# A minibinder at the surface of a hemerythrin-like domain

The starting design is a 68-residue minibinder with three helices, the first two of which lie against a mostly helical patch of the target. That target is a hemerythrin-like domain-containing protein from the Terrabacteria group, possibly represented here by a single domain. All structures are computer models, and the effects on binding are predicted from them rather than measured.

Target sequence: MEQATLGKALELEHRQIDGGIESYLAAADGEAADPAPLRTALAGLRRHIYLEEQFLFPPLQAAGLMGPIFVMLREHGALWRAMDAVEALPSSPLGTTAIRDACTALLALLDAHNSKEEPIIYTQADKVLDAAASAELLDFLAQGTVPDGWVCAAV

Starting binder sequence: RRLTDAERDRRPIRSIARGLVAMADDEQTVRDFFAVFLAKYGGRERIRRIGEREQRRSLAIIRRRAAQ

A model of the two together, with the target as the first chain:
């Protein structure tokens, strides 16, 4: 049984979000696709961004990761705009080239972002956040909600 | 032995630049970071000079990656 660390919990949420977008793409190849997995993944991604900007990034910035966090914040802005582009498209019919292209673009941005974030940011999170800060973040991960109208810092 | 003011200032700025360059994919991100950094800390001439040097170094690294 693997002990849950803060970094591992955040990586797991990445896989859940990736999986939802990938599931939609797998079903949307010229067919009417169930939008629920995509909708859930996008909501989860917005919540994940909020969690990081509210609970994770400030202590990391204070610990000296000003450069890396600047990049992560900019990439959050790009992800936010890409999610907006997906959601601006008509929900019916699903599986159109436009929705498929937008989801593919979002997933590519997300992969590039996560592949840097996981080994660099999340490993530092386990070292920098004390037990109380980690517990607060994990509580949010389990049951937190994004404030109405919140938008990430770089948008 | 005590570090000089220049050495004391250079170490953390170089470390920040190194972290930035490890993560940044393009020149604009580097330029935007240093614009914010210099606006905040560059009122002191020594900090400005060091920051400008680190910006040039960071941009050169990104350009070299892009050329490969």
């Amino acid at each position: 049984m693997e002990q849950a660390t803060l970094g591992k919990a955040l990586e797991l949420e990445h896989r859940q979000i990736d999986g939802g977008i990938e599931s939609y793409l797998a079903a949307a190849d010229g067919e009417a696709a169930d939008p629920a997995p995509l909708r859930t993944a996008l909501a989860g991604l917005r919540r994940h961004i909020y969690l990081e900007e509210q609970f994770l990034f400030p202590p990391l910035q204070a610990a000296g990761l000003m450069g890396p966090i600047f990049v992560m914040l900019r990439e959050h802005g790009a992800l936010w705009r890409a999610m907006d582009a997906v959601e601006a498209l008509p929900s019916s019919p699903l599986g159109t080239t436009a929705i498929r292209d937008a989801c593919t673009a979002l997933l590519a941005l997300l992969d590039a972002h996560n592949s840097k974030e996981e080994p660099i940011i999340y490993t530092q999170a386990d070292k920098v956040l004390d037990a109380a800060a980690s517990a607060e973040l994990l509580d949010f991960l389990a049951q937190g909600t994004v404030p109405d109208g919140w938008v990430c810092a770089a948008v | 032995r005590r570090l000089t003011d220049a050495e004391r200032d250079r170490r953390p700025i170089r470390s920040i630049a190194r972290g930035l360059v490890a993560m940044a994919d393009d020149e604009q991100t580097v330029r935007d970071f240093f614009a914010v950094f210099l606006a905040k800390y560059g009122g002191r001439e020594r900090i400005r000079r060091i920051g400008e040097r680190e910006q040039r170094r960071s941009l050169a690294i990104i350009r070299r990656r892009a050329a490969q």

From the binder's first helix, I16 rests on target M66, L20 covers target G67, and M23 reaches target P68, V71, M72, K116, I120 and I121. In the following loop, binder D25 forms a salt bridge with target K116 but also lies near the like-charged E75. From the second helix, F33 meets target M66, G67 and F70, while D32 touches target F70 and pairs with R74.

Each variant is made from, and compared with, the best design so far, called the incumbent. All mutations are in the binder.

## The first helix and its neighbours

The first variant combines I16V, A24G and Q28N. I16 lies on target M66, A24 grazes target V71, and Q28 has no lasting partner. Computationally, this binder compares very unfavorably with the incumbent, and it cannot be placed reliably on the target. A shorter side chain at 16 or a more flexible loop could be responsible.

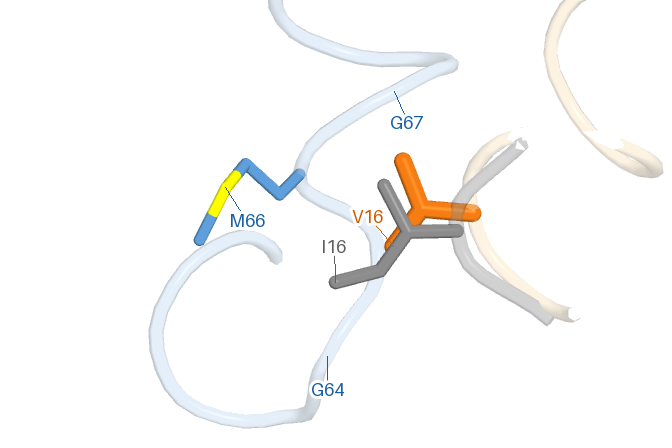
I16V near target G64, M66 and G67, with the variant laid onto the earlier pose, the old side chain gray, the new one orange and the target residues blue. Here and below, any dashes link polar atoms that lie close in one sampled model; only those that persist from model to model count as bonds in the text.

L20M replaces the leucine over target G67. When this mutation enters the binder, predicted affinity holds, and the incumbent stays. Methionine still covers G67. Elsewhere, binder T29 gains target V71, while D32 loses target F70 and F33 loses target M66. A similarly sized aliphatic side chain apparently serves about as well.

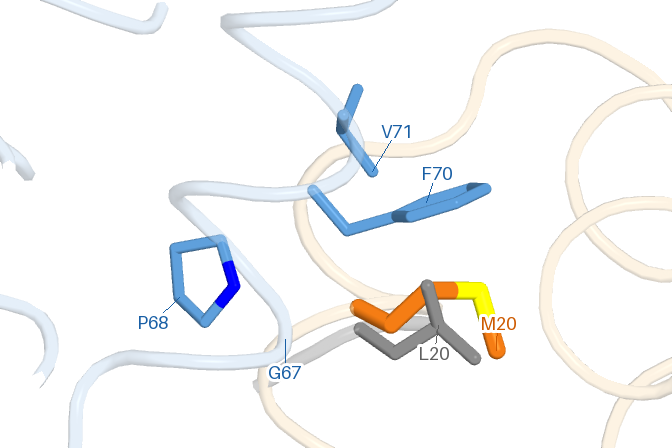
L20M beside target G67, P68, F70 and V71.

The next variant carries P12I, M23L and V36E. P12 makes no consistent contact, M23 spans the patch around target P68 and K116, and V36 brushes target F70. Our model suggests that the combination enhances recognition, and it becomes the incumbent. L23 keeps target P68, V71 and K116, including a backbone hydrogen bond to K116, and binder F37 gains target M66. I12 and E36 remain peripheral. Removing a proline may steady the first helix, but no single mutation can be credited.

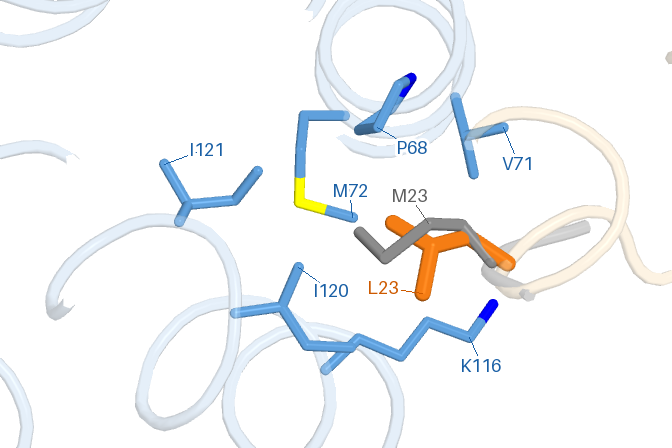
M23L among target P68, V71, M72, K116, I120 and I121.

## Around target M66, G67 and P68

F33Y adds a hydroxyl to the ring that meets target M66, G67 and F70. In the computation, this variant binds far less favorably than the incumbent. Tyrosine retains only F70, and binder F37 and Y41 both lose their contact with target M66. The hydroxyl probably fits poorly in this largely nonpolar space and disturbs the neighbouring rings.

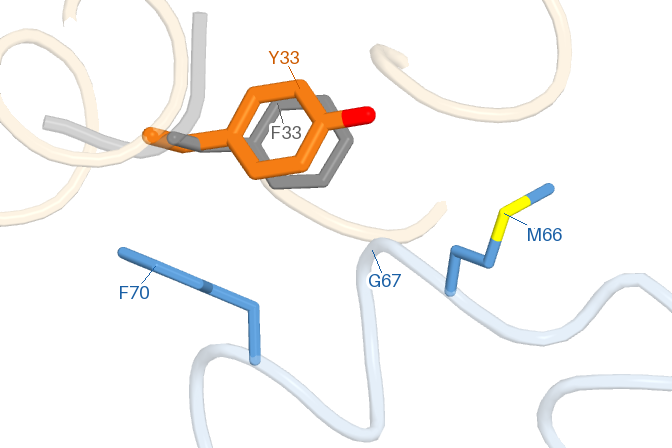
F33Y against target M66, G67 and F70.

I16K, L20A and F33D together alter residues covering target M66, G67 and F70. With these in the binder, expected affinity falls sharply, and no dependable binding arrangement emerges. Introducing two charges while shortening the leucine plausibly strips away much of the hydrophobic face.

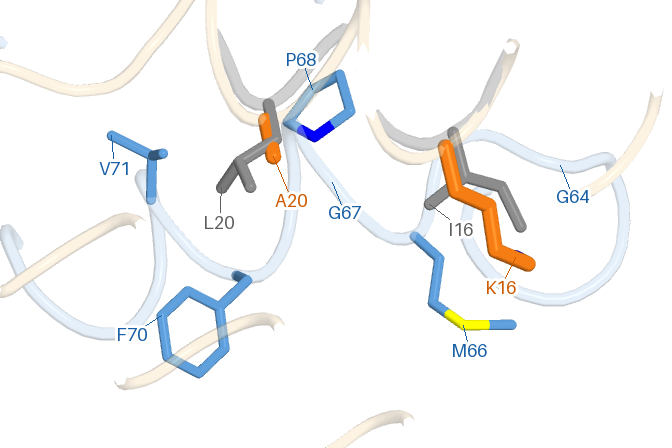
I16K and L20A, laid onto the earlier pose, with target G64, M66, G67, P68, F70 and V71.

Another variant joins R10E, I16F and L23F. R10 has no regular partner, I16 touches target M66, and L23 meets target P68, V71 and K116. The model suggests little effect on recognition, so the incumbent is kept. F16 still touches M66, and F23 adds target M72, I120 and I121, but binder F37 and Y41 part from M66. Gains and losses may cancel.

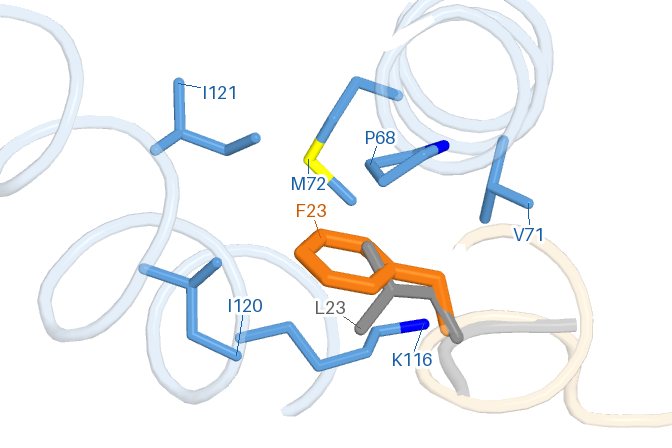
L23F with target P68, V71, M72, K116, I120 and I121.

G19Q, E36R and Y41Q come next. G19 skims target G67 and P68, E36 skims target F70, and Y41 leans on target M66. Computed binding is much poorer than the incumbent's. Q19 now rests on P68, R36 on F70 and binder T29 on target R74, whereas Q41 disengages. Losing an aromatic contact with M66 may outweigh these additions, although crowding at 19 is also possible.

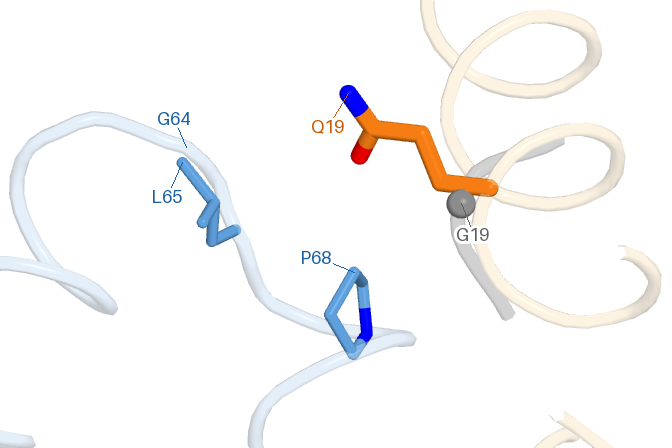
G19Q near target G64, L65 and P68.

I16S exchanges the isoleucine on target M66 for a small polar residue. When serine takes this position, predicted affinity rises, and the variant becomes the incumbent. S16 hydrogen-bonds to the backbone of target M66 and G67, although binder Y41 loosens from M66. Glycine leaves the target's main chain accessible here, and a short hydroxyl-bearing side chain likely satisfies polar groups that isoleucine could only cover.

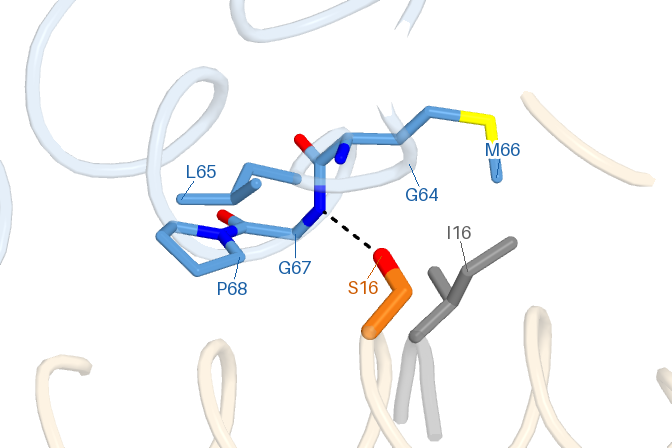
I16S beside target G64, L65, M66, G67 and P68.

## The outlying loop and third helix

G43P and R44N change the loop after the second helix, and G51A changes the third helix. None of the original residues engages the target steadily. Computationally, the variant binds comparably to the incumbent and is not carried forward. The replacements also stay clear of the target, which probably explains the indifference.

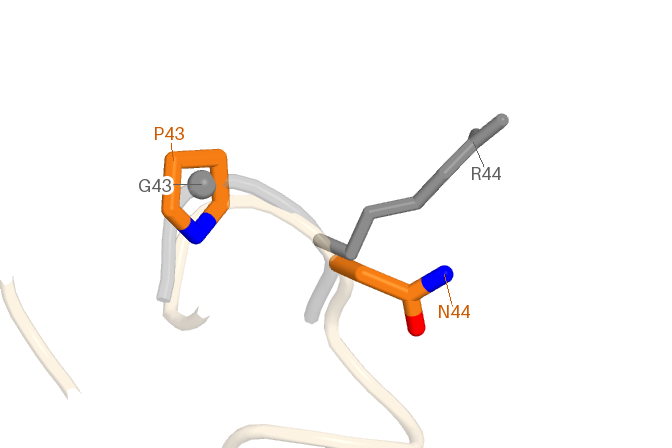
G43P and R44N, with no target residue close enough to be drawn.

## The target surface from G64 to R74

S16R replaces the serine bonded to the backbone of target M66 and G67. With arginine in its place, modelled affinity drops steeply. R16 lies against M66 and makes a backbone-to-backbone hydrogen bond with G67, but the serine's bonds are gone, and binder F37 loses M66. The long side chain seems unable to put a donor where serine does.

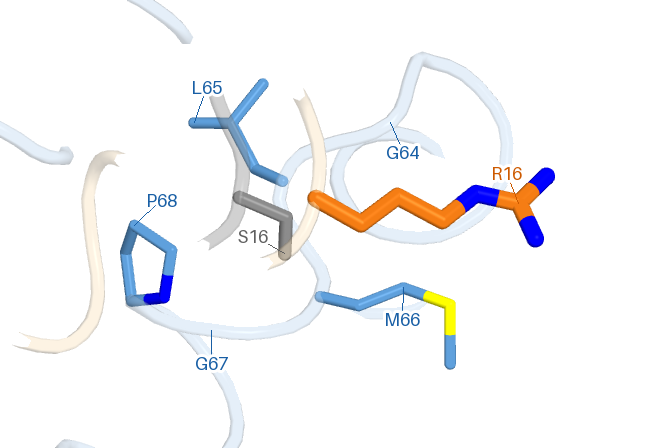
S16R with target G64, L65, M66, G67 and P68.

The following variant carries I12F, D32L and F33W. I12 only grazes target G64 and M66, D32 touches target F70 and pairs with R74, and F33 covers target M66, G67 and F70. Our model suggests that these mutations greatly hinder recognition. F12 makes fuller contact and W33 keeps the same partners, but L32 cannot form the salt bridge, and binder S16 switches its hydrogen bonding to target G64. The lost charge pair and displacement by bulkier rings are both plausible causes.

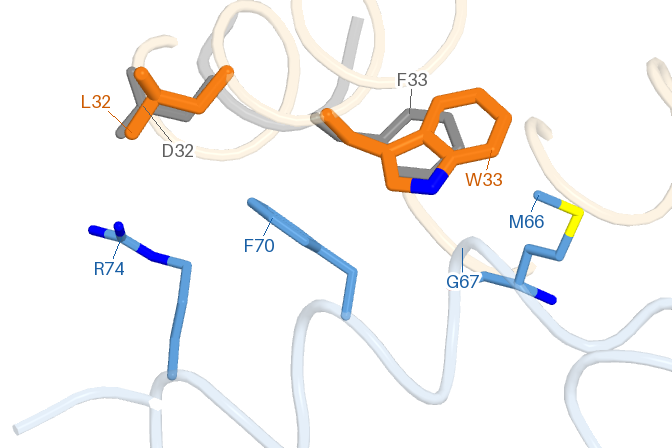
F33W and D32L against target M66, G67, F70 and R74.

L20F puts a ring in place of the leucine on target G67. By calculation, this binder fares far worse than the incumbent. F20 also reaches target V71, while binder L23 gains target M72 and E36 settles on target F70. However, binder S16 loses its bond to G67 and gains one to G64, and binder T29 leaves F70. Since flexible methionine is tolerated in the starting design, the rigid ring probably shifts the helix out of its preferred position.

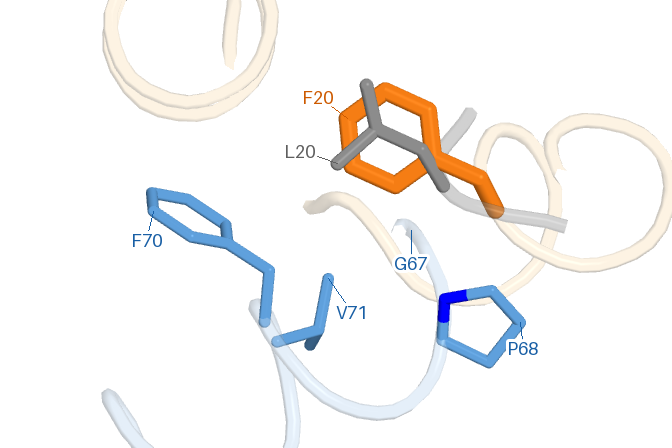
L20F beside target G67, P68, F70 and V71.

G19F, A24M and D32W enlarge three residues. G19 and A24 lightly touch target P68 and V71, respectively, and D32 meets target F70 and R74. Once these mutations are introduced, predicted affinity falls a long way. The model finds no convincing placement, so contacts cannot explain the result, though added bulk and the missing carboxylate are reasonable suspects.

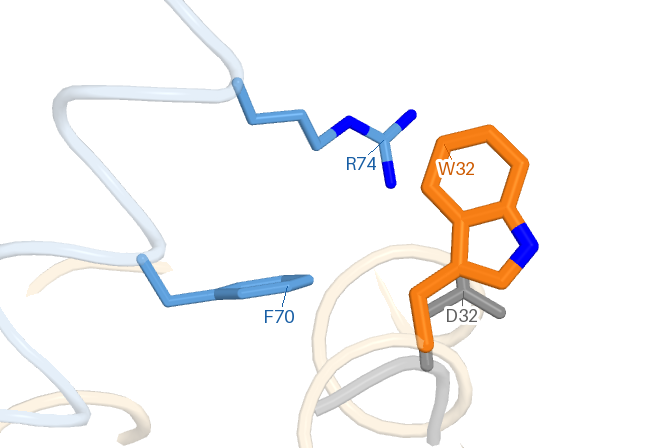
D32W with target F70 and R74.

F33L, E36T and Y41F all lie in the second helix. F33 sits on target M66, G67 and F70, while E36 and Y41 have only marginal contact with F70 and M66, respectively. The model indicates severely impaired recognition and leaves the binder's position uncertain. Loss of the ring at 33 is a likely contributor, given the sensitivity seen with F33Y, but it is not isolated here.

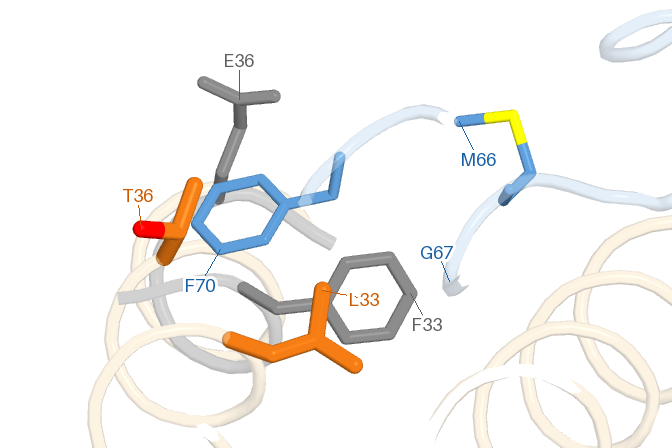
F33L and E36T near target M66, G67 and F70.

G19K, L20H and D32W change the glycine near target P68, the leucine on target G67 and the aspartate paired with target R74. Computationally, the variant binds much less favorably than the incumbent. It also docks differently: K19 lies on target P58, Q61 and A62, H20 brushes target Q61, A62 and G64, and W32 has no stable partner. The altered face apparently no longer complements the original site.

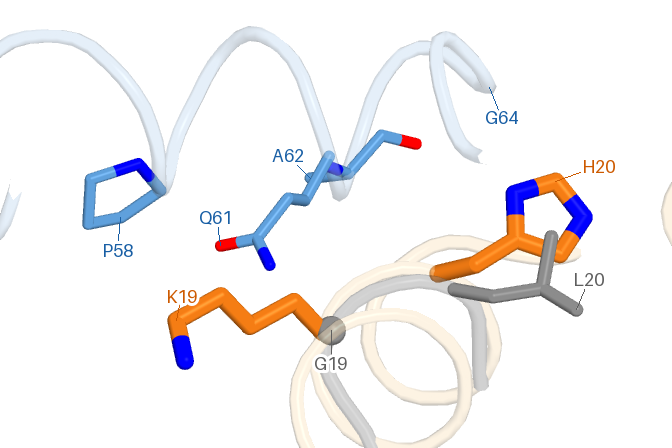
L20H and G19K with target P58, Q61, A62 and G64, the old binder laid onto the new pose.

S16L, L23M and I62M form the next variant. S16 bonds to the target backbone at M66 and G67, L23 touches target P68, V71, K116 and I120, and I62 is off the interface. When these enter the binder, expected affinity declines markedly. M23 adds target M72 and M62 remains uninvolved, while L16 rests on M66 without the hydrogen bonds. Their loss is the simplest inference, consistent with both single mutations at 16.

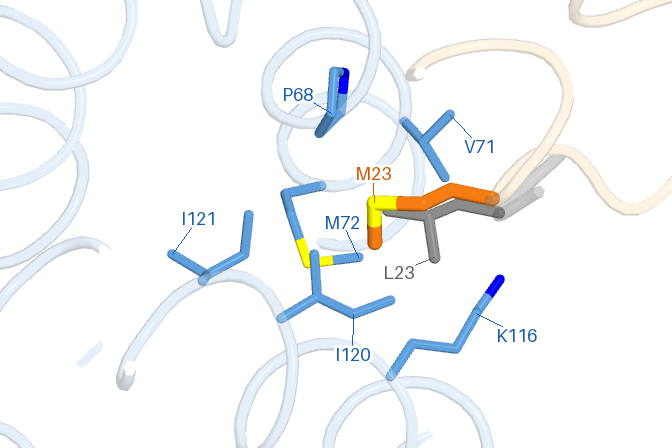
L23M among target P68, V71, M72, K116, I120 and I121.

G19A, D32P and E36M replace the glycine skimming target P68, the aspartate at target F70 and R74, and the glutamate skimming F70. Our model suggests that the set strongly hinders recognition. A19 and M36 make closer contact, P32 touches F70 and R74, and binder Q28 gains a backbone hydrogen bond to R74. Yet the salt bridge disappears and binder T29 loses F70. These losses, perhaps with proline distorting the second helix, may outweigh the gains.

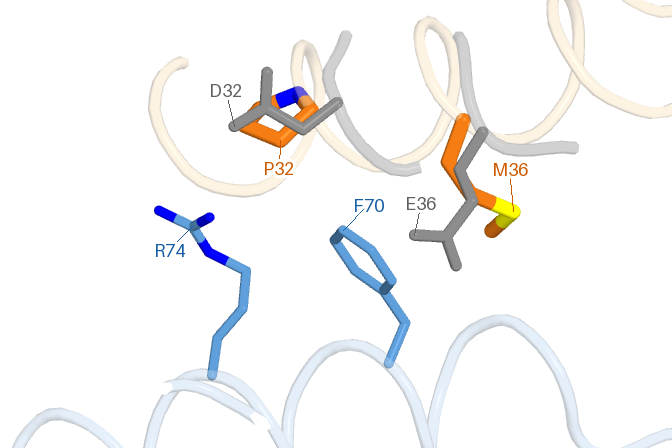
D32P and E36M beside target F70 and R74.

## The interface as a whole

The best design overall is the variant that adds I16S to P12I, M23L and V36E. It is predicted to bind far better than the starting design, and its interface is modelled with confidence.

Final binder sequence: RRLTDAERDRRIIRSSARGLVALADDEQTVRDFFAEFLAKYGGRERIRRIGEREQRRSLAIIRRRAAQ

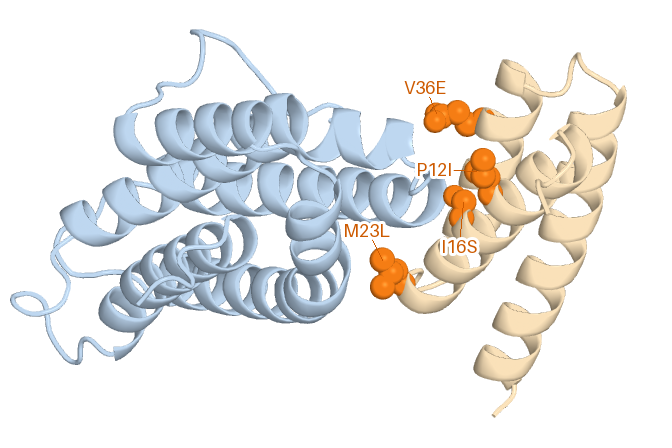
The final complex, with the target pale blue, the binder pale orange and the side chains that differ from the start as orange spheres.

The predictions favor a small hydrogen-bonding residue beside a closely fitted hydrophobic patch. On the binder, that means serine at 16 for the backbone of target M66 and G67, leucine or possibly methionine at 20 over G67, and phenylalanine at 33 across M66, G67 and F70. Binder F37 and T29 extend the patch over M66 and F70. Position 23 appears to accept several hydrophobic side chains, with no clear reward for reaching further than leucine.

At the edges, the favored design keeps D25 and D32 opposite target K116 and R74, and glycine at 19. This evidence is weaker, since D25 is never varied and positions 19 and 32 change only alongside others, though every such variant fares far worse. The predictions most clearly disfavor arginine at 16, phenylalanine at 20 and tyrosine at 33. More broadly, they argue against adding contacts at the expense of the serine's hydrogen bonds or the salt bridge to target R74.